# Shaping a minibinder for a phage tail assembly protein

Target, a phage tail assembly protein (possibly one domain) from Streptomyces sp. AV19: MSVAIVVSCTDLMDEAQREYGAVSLVTRTGAEVRLTNLLMLSPDRMKTARVLLGAVSKGAASELDEVMPQLRDLLLLVADRPEDLAAEMDEWPIGMYVRVINLWQDGTQVPEAPRSDS

Starting binder, 80 residues: DEEEDEDDEEFILLFNVFLALIVVKIKIKIINKEPVTDLEREILRAYRRQRRRHPKGPSRKNRREIRRILRLMRRYFREQ

The two are predicted to dock like this:
Amino acid sequence: MSVAIVVSCTDLMDEAQREYGAVSLVTRTGAEVRLTNLLMLSPDRMKTARVLLGAVSKGAASELDEVMPQLRDLLLLVADRPEDLAAEMDEWPIGMYVRVINLWQDGTQVPEAPRSDS
Amino acid sequence: DEEEDEDDEEFILLFNVFLALIVVKIKIKIINKEPVTDLEREILRAYRRQRRRHPKGPSRKNRREIRRILRLMRRYFREQ
Repeated sequence: MSVAIVVSCTDLMDEAQREYGAVSLVTRTGAEVRLTNLLMLSPDRMKTARVLLGAVSKGAASELDEVMPQLRDLLLLVADRPEDLAAEMDEWPIGMYVRVINLWQDGTQVPEAPRSDS
Repeated sequence: DEEEDEDDEEFILLFNVFLALIVVKIKIKIINKEPVTDLEREILRAYRRQRRRHPKGPSRKNRREIRRILRLMRRYFREQ
């Protein structure tokens, strides 16, 4: 059994999608919105996510009014149906944003980063 | 701002929002193989521990852990 490994990229993609699965939200109107795992995000969307989160590193957001648009935009970026999610989020209290982003984050497992030589 | 009382539920919610965004940013750096500082690693470890122990999020019962993470986040913002 220890021969050269031959793998199907289709099979690996299916396995990755199951392992790094999306979080499915059923909106109050019955629409299903899938929040894509960070590990399955396309390169273009990953680039956009990095730009979105750039302001957080500056500590400029000291109030809910300043940070909530960033959280909302991040969720919209990872959603497969952003228009349905936007309609659903219109009436969310901040506690819903917190619960949803943490639920979504739980699915993204990253390796422990090596020490920085900084 | 008196509305940012440490025992205020609004303060706890704000803490959670900032922590979540910082953690997502750190995870993105790791995914893209960007350097991660010791402080960022410590924040990520603390977040993971908090999620395991308190799946519904921090509450008034978690004050010691909230204060610890808050100190890490304050350092993070100062060093940015």

The site is a largely hydrophobic surface across the target's helices, including Leu38, Leu53, Val56 and Leu71, alongside charged Arg50, polar Asn102 and Gln105, and a loop bearing Val110. The binder's first helix lies along it, with further contacts from the second and third. All structures here are computed, and every effect reflects a model's assessment of the interface rather than a measurement.

## The central helix and its flanks

Is Phe77Met worth pursuing for binding? Not on its own: predicted binding is about unchanged, and the starting design remains the current lead. The third-helix ring rests against target Val56 and Gly59, whereas methionine only grazes Val56 and Ser57, so the ring seems dispensable.

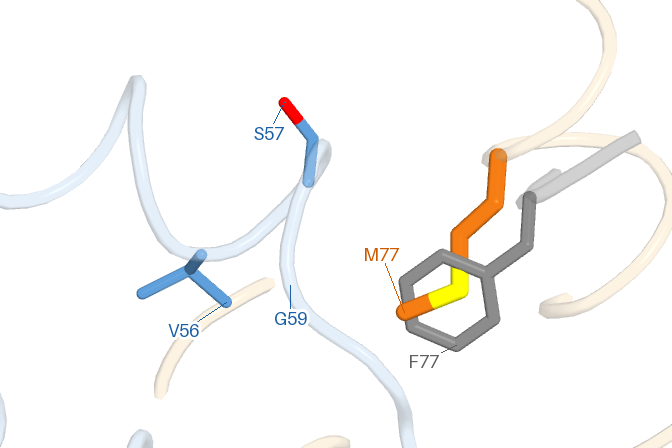
Phe77Met beside target Val56, Ser57 and Gly59, with the old side chain gray, the new orange and target residues blue. In every panel, a dashed line is a polar contact in that particular model; only those that persist from model to model count as bonds in the text.

Would Lys27Met bind better or worse than the current lead? Neither, by prediction. This first-helix lysine hydrogen-bonds to the backbone of target Gln105 and Thr108. Methionine gives up those bonds but reaches target Leu38, which may compensate.

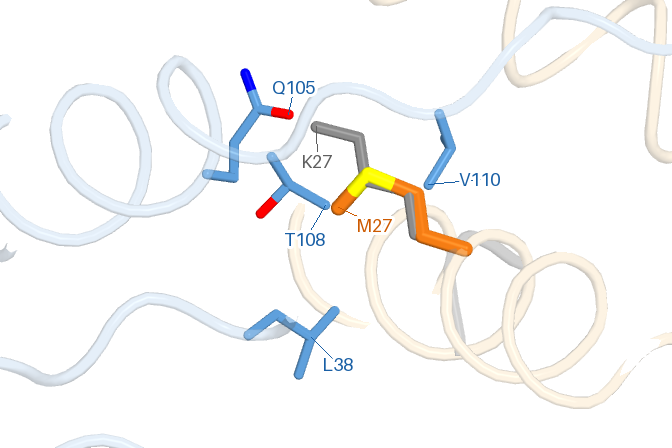
Lys27Met with target Leu38, Gln105, Thr108 and Val110.

Do Val24Phe, Lys25Glu, Ile31Gln and Arg51Lys make the binder stick better? No, predicted binding is far worse, and the candidate cannot be placed reliably. Val24 normally nestles against target Leu53 and Trp104, and Ile31 against Leu38, Leu39 and Val110. Crowding the former patch or putting a polar group in the latter could hurt, but no mutation is isolated.

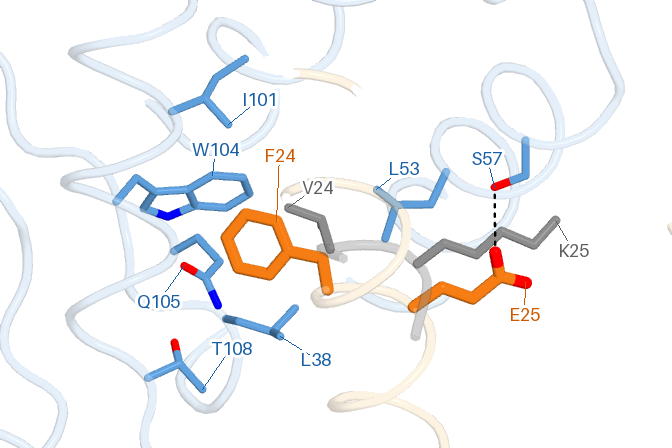
Val24Phe and Lys25Glu among target residues including Leu53, Trp104 and Gln105.

How does a candidate with Ile28Lys, Val36Tyr, Tyr47Val and Arg51Lys compare? Its predicted affinity falls far short, and the binder shifts. Position 28 lets go of target Leu38, Met46 and Arg50, and position 47 of Asn102 and Gln105. Lys51 preserves the salt bridge to target Asp106, and the new loop tyrosine bonds to target Pro111's backbone, apparently too little in return.

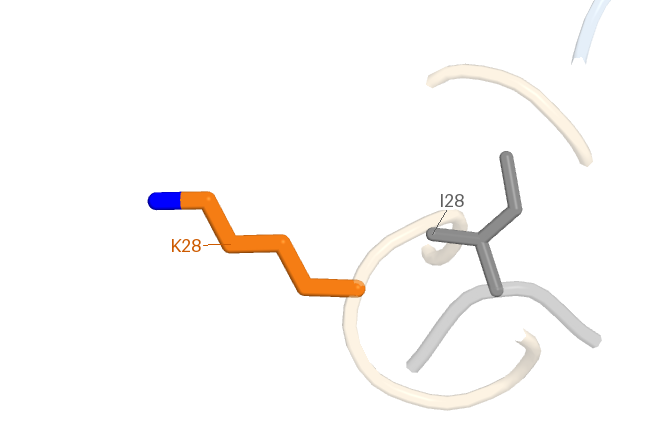
Ile28Lys, with the old binder overlaid on the new pose and no target residue near enough to draw.

What is the likely effect of Leu21Val, Ile31Leu, Arg41Gly and Tyr76Gly? A large predicted loss, with no dependable arrangement to inspect. Shortening Leu21 may loosen its fit against target Leu53, Val56 and Leu71, while the glycines may destabilize the second and third helices.

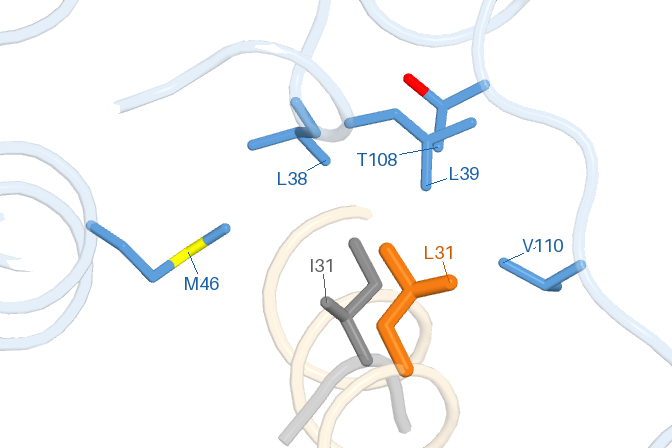
Ile31Leu with target Leu38, Leu39, Met46, Thr108 and Val110.

How does Lys25Leu affect affinity? Predicted affinity decreases. Leucine still touches target Leu53 but cannot hydrogen-bond to its backbone, and binder Ala20 loses contact with target Ile101. These losses may matter in this particular sequence.

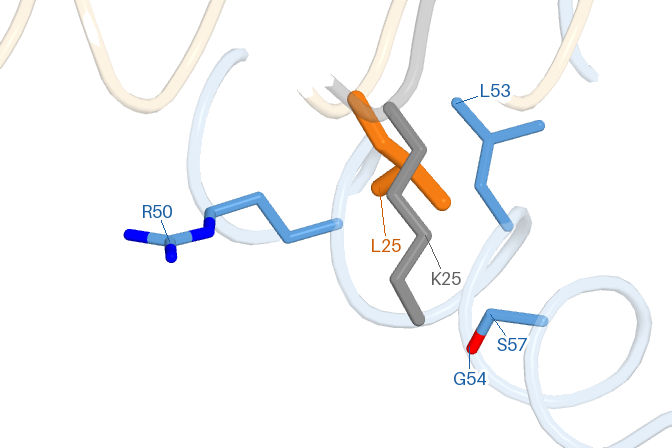
Lys25Leu near target Arg50, Leu53, Gly54 and Ser57.

Is combining Phe18Leu, Lys25Leu, Asn32Glu and Phe77Met worthwhile? Yes, it is predicted to bind better and becomes the current lead. Where Asn32 only brushes the target from the end of the first helix, glutamate meets Met46 and forms a salt bridge with Arg50. Leu18 has a lighter hold on target Val67, Leu25 stays against Leu53, and Met77 lies against Ser57 and Gly59. The charge pair is a plausible explanation, since Lys25Leu alone hurts and Phe77Met alone is neutral, but its contribution is not isolated.

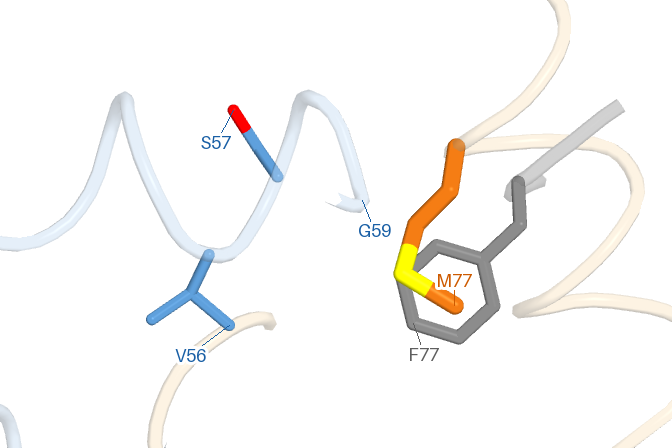
Phe77Met with target Val56, Ser57 and Gly59.

## Around target Ser57 and Val98

Would Tyr76Trp bind better or worse than this lead? About the same, by prediction. Either third-helix ring leans on target Ser57, and added first-helix contacts with target Leu64, Gly95 and Val98 bring no evident benefit.

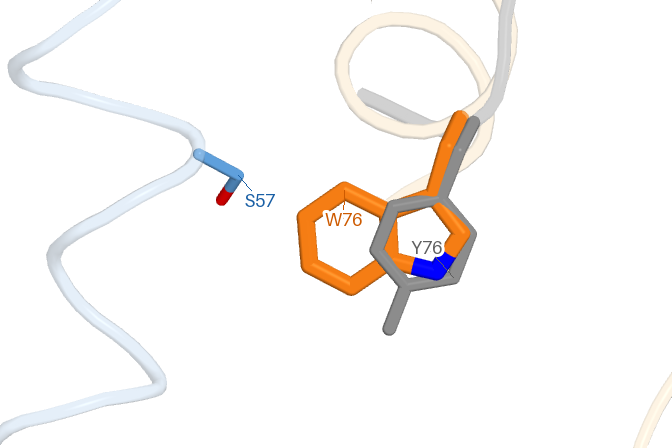
Tyr76Trp beside target Ser57.

Does Tyr76Phe make the binder stick better? No, computed binding stays roughly where it is, and tyrosine is retained. Phenylalanine also meets target Ser57, suggesting that tyrosine's hydroxyl adds little.

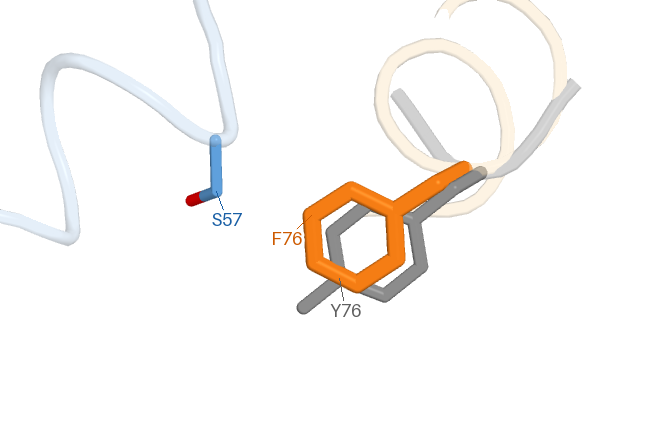
Tyr76Phe beside target Ser57.

How does Asn16His compare with the current lead? It outperforms it in predicted affinity and is carried forward. Both first-helix side chains touch target Val98, while binder Leu14, Val17 and Tyr47 gain packing against target Glu63, Leu64 and Asn102, respectively. The ring may help seat the helix, though its own contact does not explain the gain.

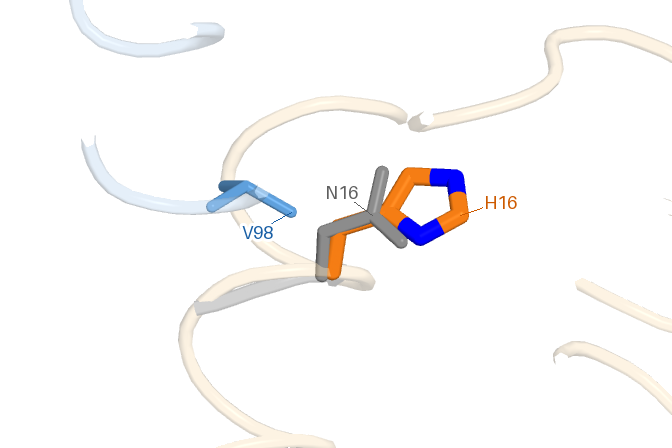
Asn16His beside target Val98.

## Around target Gln105 and the adjoining loop

What is likely to follow from Ala20Gly, Lys29Leu, Tyr47Trp and Met77Glu? A large loss in predicted binding. Glycine removes the methyl group touching target Ile101, and tryptophan drops tyrosine's hydrogen bonds to Asn102 and Asp106. Either could matter, though Glu77 also trades target Ser57 for Lys58. Position 29 remains marginal.

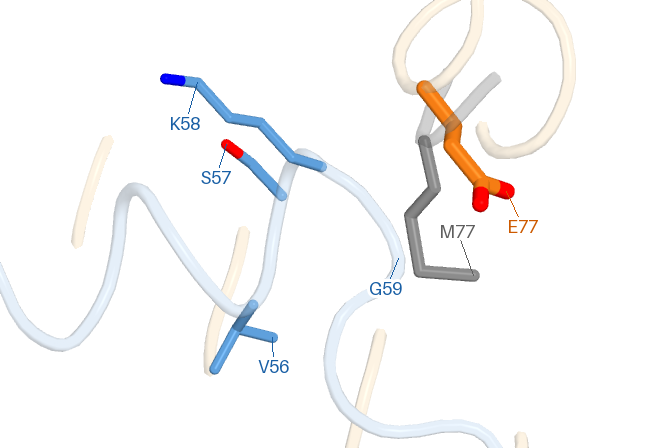
Met77Glu with target Val56, Ser57, Lys58 and Gly59.

What does Lys27Phe do to affinity? Modelled affinity drops. The ring reaches target Leu38 but forfeits hydrogen bonds to Gln105 and Thr108 and contact with Val110. Methionine also lacks those bonds yet is tolerated in the starting design, so the ring's rigid bulk may be the problem.

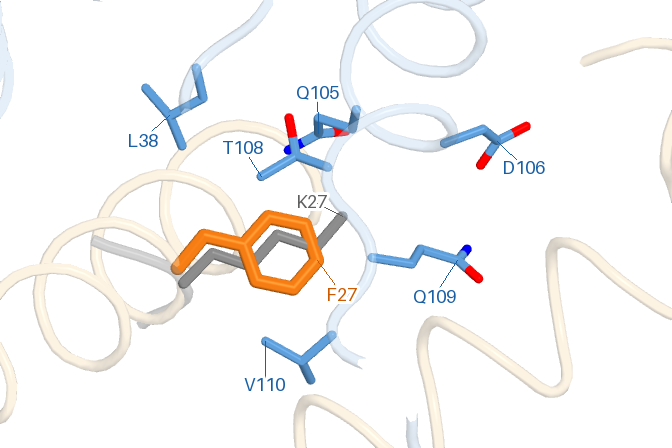
Lys27Phe among target residues including Leu38, Gln105, Thr108 and Val110.

Is Arg41Val worth pursuing? Not for binding, which is predicted to stay level. In the current lead, this second-helix arginine only skims target Pro114, so little seems lost when valine makes no lasting contact.

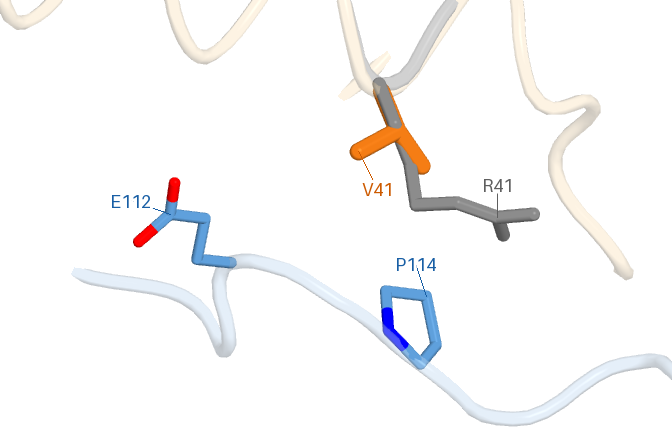
Arg41Val near target Glu112 and Pro114.

## The rim and the hydrophobic core

Would Gln80Pro bind better or worse? Worse than the current lead, by prediction. The binder's terminal glutamine rests against target Ser57 and Lys58, while proline finds no steady partner, suggesting that even the chain end helps anchor the binder.

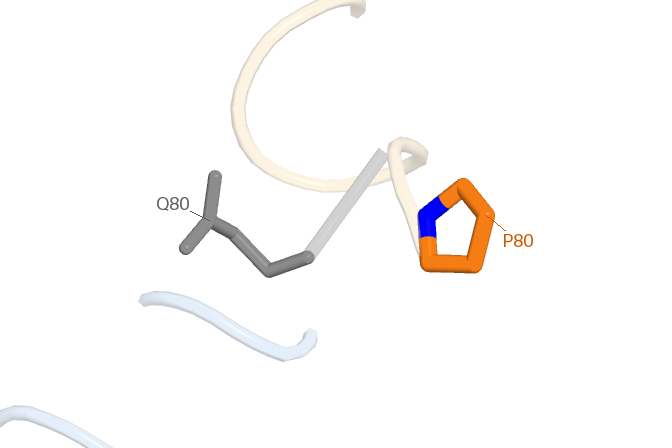
Gln80Pro, with the old binder overlaid on the new pose and no target residue near enough to draw.

Do Leu21Asn, Leu25Phe, Tyr47Asn and Met77Ile tighten the grip? No, they weaken predicted binding. Asn21 keeps target Leu53, Val56 and Leu71 as neighbors, probably poor company for a polar amide, and the short Asn47 loses the bonds to Asn102 and Asp106. Phe25 adds target Gly54 and Ile77 loses Gly59, but the individual effects cannot be separated.

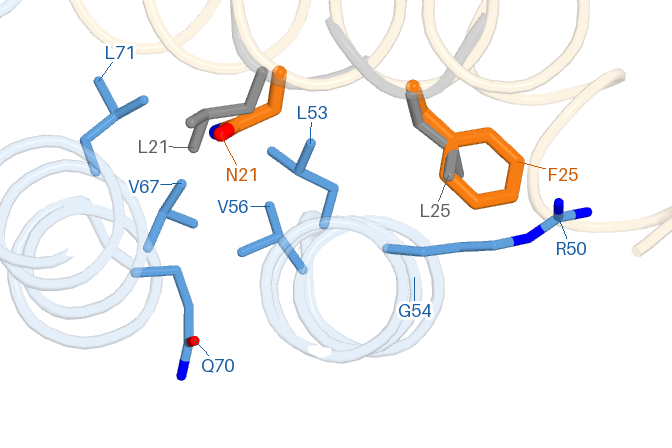
Leu21Asn and Leu25Phe among target residues including Leu53, Gly54, Val56 and Leu71.

How does Arg45Glu compare with the current lead? It matches it closely in predicted affinity and is not kept. The second-helix arginine hardly reaches target Glu112, and glutamate makes no stable contact, which may be why reversing the charge is tolerated.

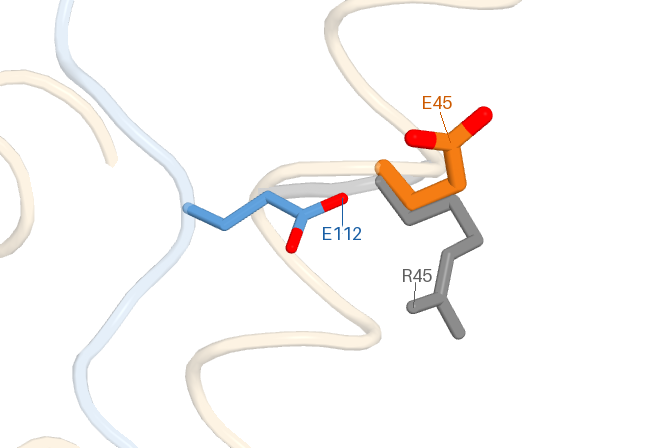
Arg45Glu near target Glu112.

What should be expected from Ala20Glu, Leu21Glu, Val23Ile and Lys56Arg? A large drop in computed binding. Glu20 hydrogen-bonds to target Asn102 and Gln105, but Glu21 loses Leu71 and Arg56 loses the backbone bond to target Arg99. Position 23 stays peripheral. Placing charges against hydrophobic side chains plausibly costs more than the hydrogen bonds repay.

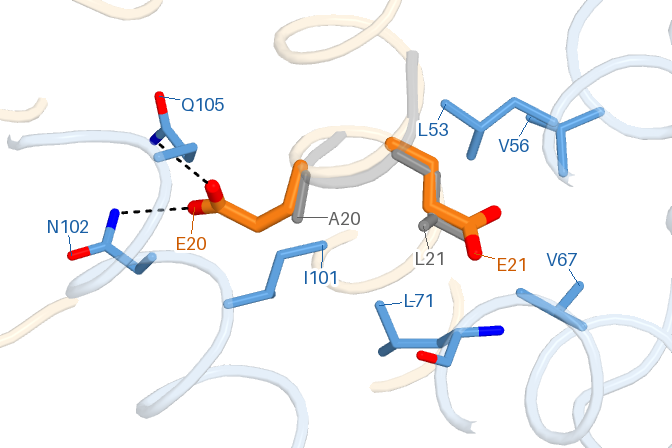
Leu21Glu and Ala20Glu among target residues including Leu53, Leu71, Ile101 and Asn102.

How do Ile28Glu, Ile30Val, Arg45Lys and Tyr47Asp affect affinity? Predicted affinity falls sharply, leaving the binder's placement uncertain. A carboxylate replaces the isoleucine beside target Leu38 and Met46, and another replaces the tyrosine beside acidic target Asp106. Charge burial and repulsion are possible causes.

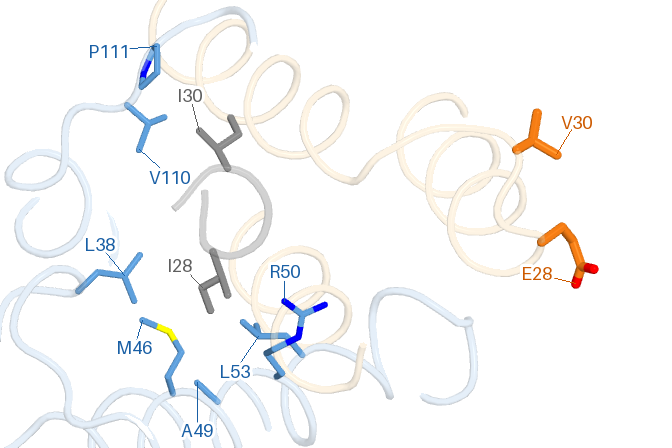
Ile28Glu and Ile30Val overlaid on the earlier pose, with target residues including Leu38, Met46, Val110 and Pro111.

Is a candidate with Lys27Gln, Ile28Met, Lys56Ser and Gln80Glu worth pursuing? No, it is predicted to bind far worse. Gln27 still bonds to target Gln105 but loses lysine's bonds to the target backbone, and Glu80 slips away from target Ser57 and Lys58. Met28 and Ser56 keep their predecessors' partners, so the contacts only partly explain so large a loss.

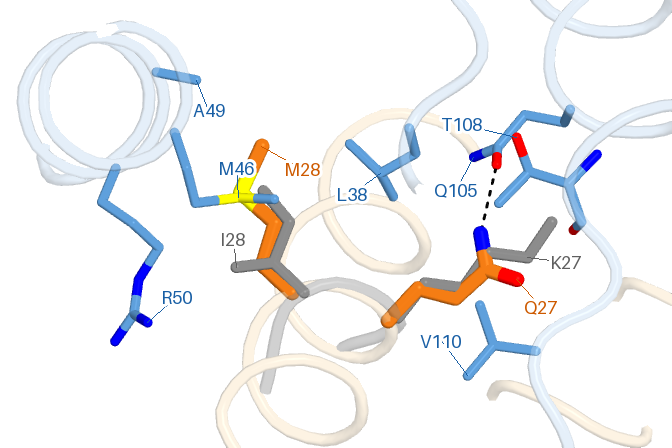
Ile28Met and Lys27Gln among target residues including Leu38, Met46, Gln105 and Thr108.

## The whole interface

The best design carries Asn16His, Phe18Leu, Lys25Leu, Asn32Glu and Phe77Met. Its interface is modelled confidently, and it is predicted to bind far better than the start.

Final binder: DEEEDEDDEEFILLFHVLLALIVVLIKIKIIEKEPVTDLEREILRAYRRQRRRHPKGPSRKNRREIRRILRLMRRYMREQ

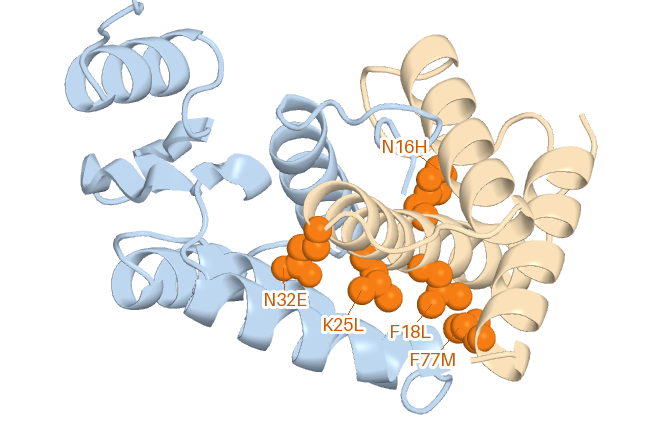
The final complex, with the target pale blue, the binder pale orange and the changed side chains as orange spheres.

What does this target want from a binder? The predictions favor a first helix with an aliphatic face of Val17, small Ala20, Leu21, Val24, Ile28 and Ile31, although the evidence comes from contacts and combined mutations. Around that face, they favor His16 beside target Val98, an acidic residue at 32 near target Arg50, and a flexible side chain such as lysine at 27. On the second helix, Tyr47 and Arg51 supply polar partners for target Asn102 and Asp106, while Gln80 holds the binder's end against target Ser57 and Lys58.

Binder positions 41, 45 and 76 tolerate the single mutations tried. The predictions disfavor phenylalanine at 27 and proline at 80, along with combinations that put polar or charged residues on the hydrophobic face, introduce glycine into helices or replace Tyr47.